The starting design was an antibody Fv modelled against strands and loops of the UPF0125 protein GT360_06460 from Vibrio astriarenae. All structures and binding outcomes here were computed predictions, not measurements.

Target: MRASVIYANQKDQLWLDVDVTSPATLLTAITASNIVRLFPEIDLETQKVGVFGKIKPLDSELVEGDRVEIYRPITFEDTELS

Starting design: VH: QVQLVQSGAEVKKPGASVKVSCKASGYTFTDHDIHWVRQAPGQGLEYMGWIIISSGSANYAQKFQGRVTMTRDTSISTVYMEVRRLRSDDTAVYYCATNLGQRGVWGQGTLVTVSS VL: DIVMTQSPSSLSASVGDRVTITCRASQNISFFLHWYQHEPGKAPKLLIYAYDKLGGGVTSRFSGSGSGTDFTLTISTLQPEDFATYYCLQNGSRIPTFGGGTKVDIK

Folding the sequences together gives this model.
Amino acid sequence: MRASVIYANQKDQLWLDVDVTSPATLLTAITASNIVRLFPEIDLETQKVGVFGKIKPLDSELVEGDRVEIYRPITFEDTELS
Amino acid sequence: QVQLVQSGAEVKKPGASVKVSCKASGYTFTDHDIHWVRQAPGQGLEYMGWIIISSGSANYAQKFQGRVTMTRDTSISTVYMEVRRLRSDDTAVYYCATNLGQRGVWGQGTLVTVSS
Amino acid sequence: DIVMTQSPSSLSASVGDRVTITCRASQNISFFLHWYQHEPGKAPKLLIYAYDKLGGGVTSRFSGSGSGTDFTLTISTLQPEDFATYYCLQNGSRIPTFGGGTKVDIK
């Protein structure tokens, strides 16, 4: 099953493809991408994640073609409304 | 270097179908999704859908759901986009692209003219 | 689908002018807003990605700003090669959508 994981901070964006065995979760994709090692500031216990702009739990089912998104903590300048 | 080369211009009658090809080269074909975008004369860019090359699974914009089919042939690194039950307002230049919202490559465009 | 409202739909400007183009999304799209330049007979060219990041090989006369739902493309000093149509694109949802476009014409 092909999916992807994206994270962006103020300077950089990484958009990583993963191939994982079904059934899988959002956490499965994030782990397979290794993106937390590339961005050590990521803390999955406090940061929200989602798929195509919709916030979801880490144990949510991964669907083929999903882009798993790790959101930055909300700041005064980066207010999200969804 | 990465290239997307599309099939030539087509003239079709209303009610017919058209199948535009997009041949990829210069990268591992299964590494990137392929997106399709069109522009009718005097109109803006319109997003049509995208296909996952490794599986052949496609996602269509609501306007095109049920009329458009995207397929691929990995043996020849080619994506196909078919529009069925053509109408005159399907006259447009059709583009394929490897990525949107990041660095990517676009095909040269294919003019499809639908006229009686 | 997410609606992108782009304004103005057209404008006339002179070489050397500062040009500002806006897009508003019908819902929050985070950083998933991109800007394209399009000339008739050519494929679209990426100018700005992730709302404020400059595309590869793109001149620094182009800049992007915004947040969540409201985004701006700025051309600091308009050049002859900048007369084109500009589109915002959101890919925050599974199905991307373009704004209606802004045609920049020579005054």

Numbering runs sequentially along each chain; H: and L: mark the binder's heavy and light chains, and target residues have no prefix.

In the light chain, L:F31 and L:F32 flanked I6, L:N91 and L:G92 hydrogen-bonded to R67 through their backbones, and L:R94 formed a salt bridge with D66. In the heavy chain, H:W50 rested on F52, H:I52 lay against E64 and G65, and H:D33 paired with R2.

## Candidate 1: H:I52Y

H:I52Y replaced the CDR-H2 isoleucine touching E64 and G65. Predicted binding went down, and the starting design remained the current lead. The variant could not be placed reliably, so crowding by the larger ring was only a guess.

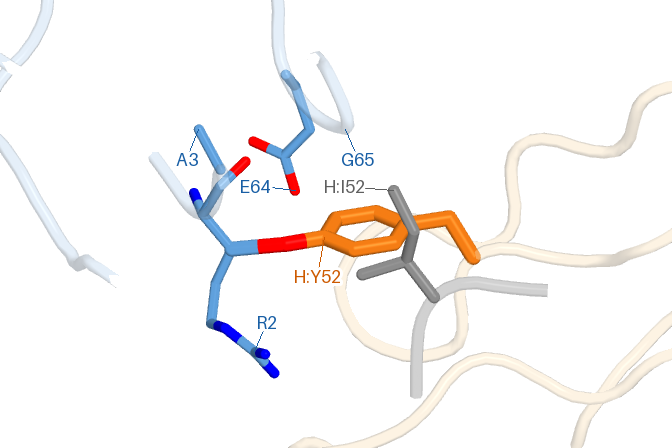
H:I52Y near R2, E64 and G65, with the old side chain gray, the new one orange and target residues blue. Dashes in these pictures mark polar contacts in a single prediction; a bond that most other predictions lack is treated as absent in the text.

## Candidate 2: H:S55G and H:G101H

H:S55G removed a CDR-H2 serine that grazed E64, while H:G101H replaced a CDR-H3 glycine with no lasting contact. The variant was predicted to bind better and became the current lead.

H:G55 and H:S57 now hydrogen-bonded to E64, H:H101 took over from H:Q102 against W15, and L:F31 reached Q13, although L:G92 lost its bond to G53. Glycine's flexibility or histidine's ring could have helped; this candidate did not separate them.

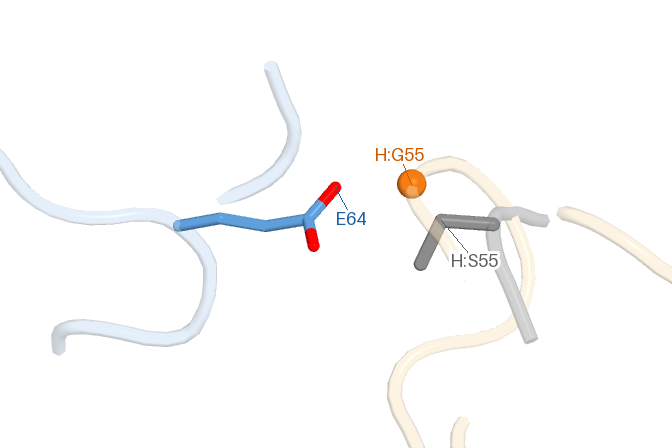
H:S55G beside E64.

## Candidate 3: L:F32K

L:F32K put lysine where a CDR-L1 ring had touched I6, W15, R67 and E69. This binder fell far short of the current lead in predicted binding. No dependable pose emerged, but a flexible, positive side chain probably suited neither the hydrophobic patch nor the like-charged R67.

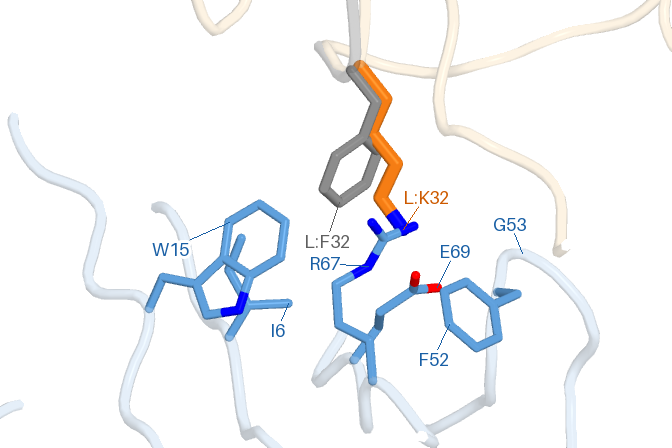
L:F32K laid onto the earlier design's pose, near I6, W15, R67 and E69.

## Candidate 4: H:S57G

H:S57G removed a CDR-H2 serine that held E64 through both backbone and side chain. Expected binding dropped. Glycine kept no stable contact, suggesting that the hydroxyl had helped hold this stretch against the glutamate.

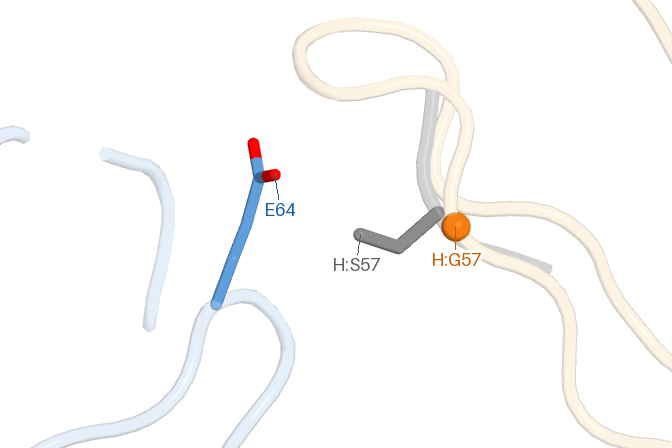
H:S57G beside E64.

## Candidate 5: L:G92L

L:G92L added a side chain to a CDR-L3 position whose backbone bonded to R67. The variant was predicted to bind better and became the current lead. Leucine kept that bond and settled against F52 and G53. The added nonpolar packing apparently outweighed L:F32's lost contacts with W15 and E69.

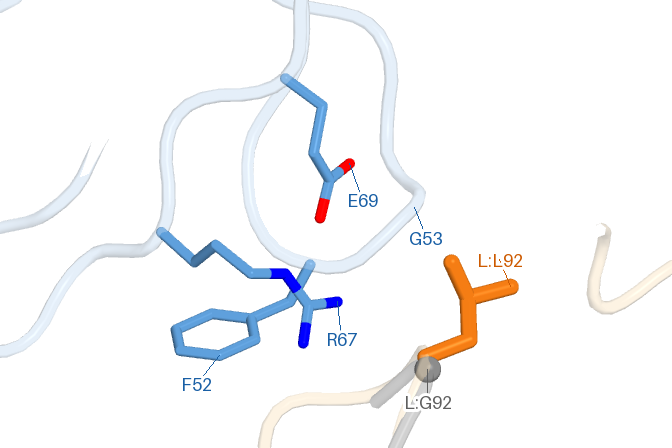
L:G92L with F52, G53, R67 and E69.

## Candidate 6: L:A50Y

L:A50Y enlarged a CDR-L2 alanine that only brushed Q13. This binder underperformed the current lead in modelled binding. Tyrosine lay against I6 and Q13, so the design gained contacts, which left the decline unexplained.

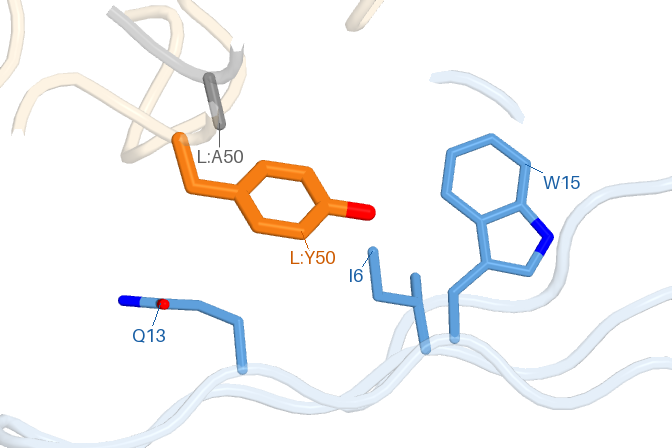
L:A50Y with I6, Q13 and W15.

## Candidate 7: L:L92Q

L:L92Q put a polar amide in place of the leucine against F52 and G53. Predicted binding fell. The backbone bond to R67 survived and L:F32 regained W15, but the packing against F52 and G53 disappeared. That surface seemed to reward hydrophobic character more than size alone.

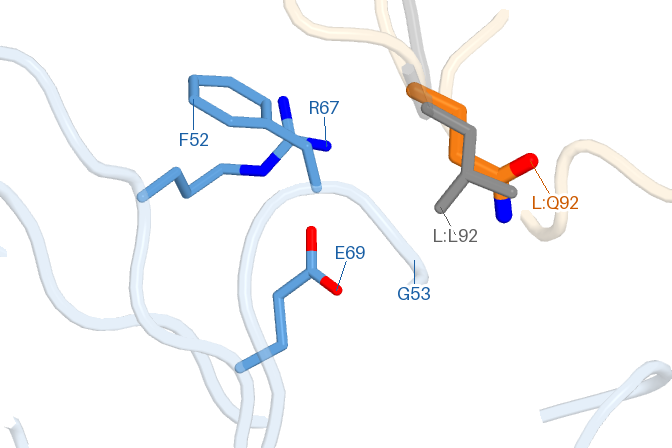
L:L92Q with F52, G53, R67 and E69.

## Candidate 8: H:H101G and L:L92G

H:H101G and L:L92G restored two starting glycines, removing the histidine on W15 and the leucine on F52 and G53. The variant was predicted to bind far worse.

Both sets of packing vanished, as did the H:S57 backbone bond to E64, though L:G92 bonded to G53 again and L:F32 regained E69. The drop exceeded the gain from leucine alone, hinting that histidine also contributed, although it was not changed by itself.

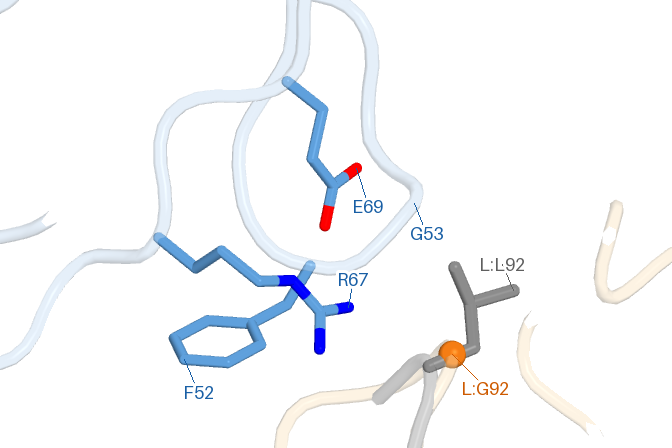
L:L92G with F52, G53, R67 and E69.

## Candidate 9: L:F32Y

L:F32Y added a hydroxyl to the ring then touching I6 and R67. This binder roughly matched the current lead in computed binding, and phenylalanine stayed. Tyrosine kept both contacts and reached W15. Taken with the lysine result, this suggested that the aromatic ring was what mattered.

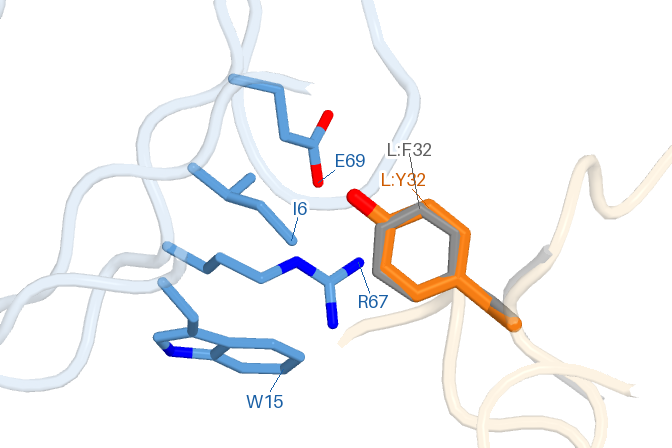
L:F32Y with I6, W15, R67 and E69.

## Candidate 10: L:R94H

L:R94H replaced the CDR-L3 arginine that lay on F52 and paired with D66. Predicted binding weakened.

Histidine, shorter and mostly uncharged, retained F52 but lost the salt bridge. The pose shifted: H:S57 released E64 and H:W50 left G65, while new contacts included H:S54 with E64 and L:Y49 with Q13. The charge pair had probably helped to orient the whole binder.

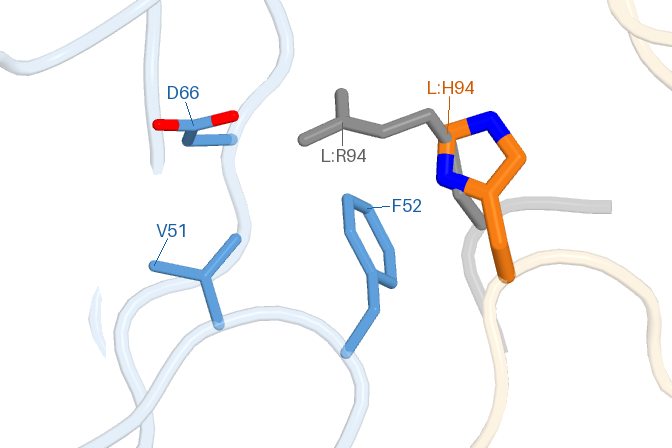
L:R94H with V51, F52 and D66.

## Candidate 11: H:I52V

H:I52V trimmed one carbon from the isoleucine against E64 and G65. The variant was computed to bind better and became the current lead. Valine packed only against E64, so the contacts did not explain the gain. A preference for a compact residue would fit both this and the tyrosine result.

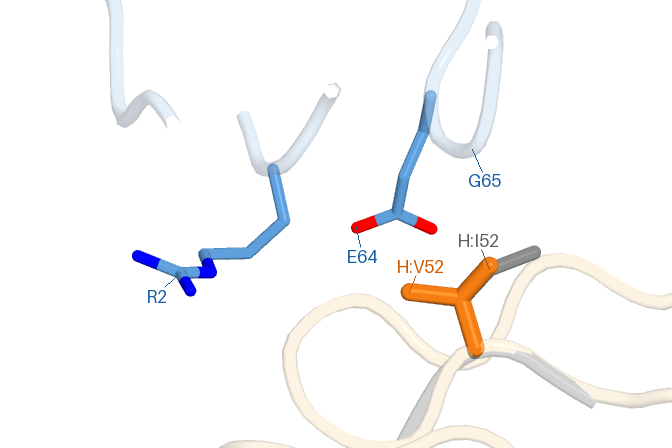
H:I52V with R2, E64 and G65.

## Candidate 12: H:G55Y

H:G55Y placed a large ring where glycine's backbone had bonded to E64. This binder trailed the current lead by a wide margin in predicted binding.

Tyrosine hydrogen-bonded to the M1 backbone and touched M1, R2 and E64, but the binder moved. Despite new light-chain contacts, H:W50 left G65, H:V52 left E64, and the backbone bonds from H:55 and H:S57 to E64 were gone. The bulk likely pushed CDR-H2 out of its seat.

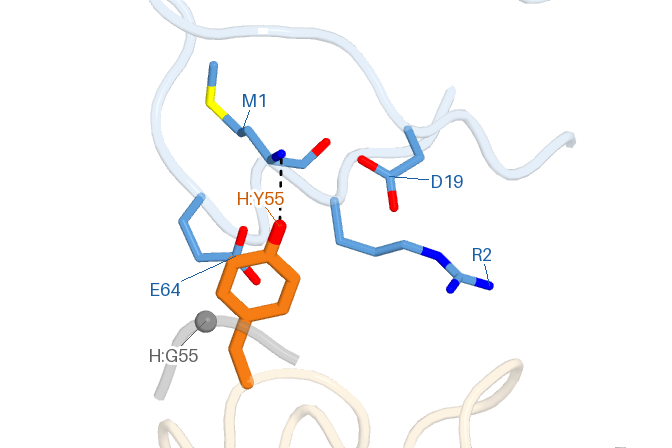
H:G55Y with M1, R2, D19 and E64.

## Candidate 13: H:D31S

H:D31S removed the charge from a CDR-H1 residue that skimmed R2. Expected binding stayed about level, and the substitution was not kept. Serine also only skimmed R2, as might be expected of a peripheral position.

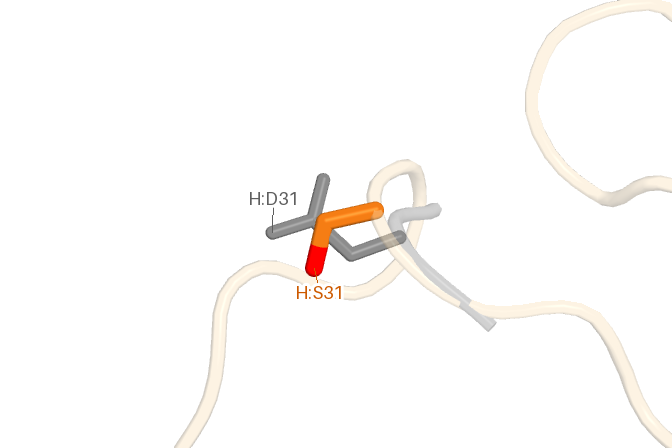
H:D31S, with no target residue close enough to draw.

## Candidate 14: H:D31S and H:H32Q

H:D31S, at the fringe of R2, was combined with H:H32Q, where histidine had no persistent contact. The variant was predicted to bind about as well as the current lead, which stood. The H:S31 backbone bonded to R2 and H:Q32 grazed it. Such an edge hydrogen bond may merely have replaced one with water.

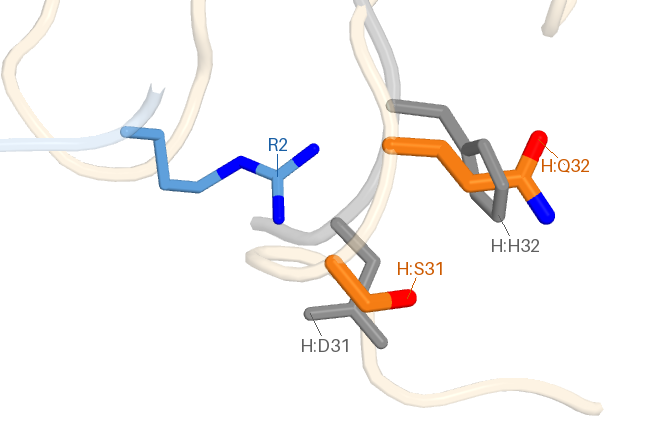
H:D31S and H:H32Q beside R2.

## Candidate 15: H:H32Q

H:H32Q alone replaced the CDR-H1 histidine that had no steady hold on the target. This binder was about even with the current lead in modelled binding and was not adopted. Glutamine found no lasting partner either, which probably explained the indifference.

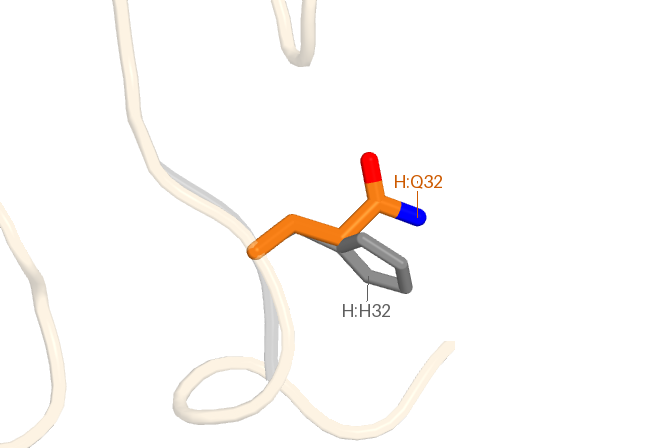
H:H32Q, with no target residue close enough to draw.

## The resulting design

Candidate 11 was the best overall, carrying H:I52V, H:S55G, H:G101H and L:G92L. It was predicted to bind far better than the starting design, with a confidently modelled interface.

Final design: VH: QVQLVQSGAEVKKPGASVKVSCKASGYTFTDHDIHWVRQAPGQGLEYMGWIVISGGSANYAQKFQGRVTMTRDTSISTVYMEVRRLRSDDTAVYYCATNLHQRGVWGQGTLVTVSS VL: DIVMTQSPSSLSASVGDRVTITCRASQNISFFLHWYQHEPGKAPKLLIYAYDKLGGGVTSRFSGSGSGTDFTLTISTLQPEDFATYYCLQNLSRIPTFGGGTKVDIK

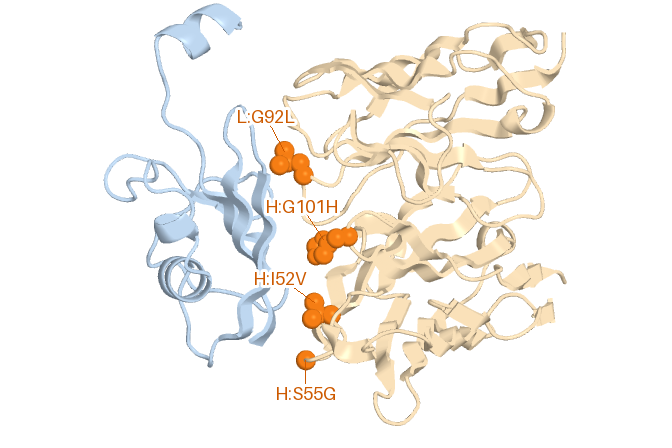
The whole final complex, with the target pale blue, the binder pale orange and side chains that differ from the start as orange spheres.

## What the predictions favored

Over I6, W15 and R67, the predictions favored an aromatic ring at L:32, either phenylalanine or tyrosine, with histidine at H:101 probably helping to cover W15. Around F52 and G53, they favored hydrophobic leucine at L:92 and a long, positive arginine at L:94 to reach D66. At E64, they favored small residues: valine at H:52, glycine at H:55 and a hydrogen-bonding serine at H:57. H:W50, L:F31 and L:N91 also carried the interface but were never varied, while the substitutions at H:31 and H:32 made little difference.

The predictions argued against tyrosine at H:52, H:55 or L:50, lysine at L:32, glutamine or glycine at L:92, and losing the H:S57 hydroxyl or the L:R94 salt bridge. Extra contacts alone did not ensure stronger predicted binding, especially when they came at the cost of the hold on E64.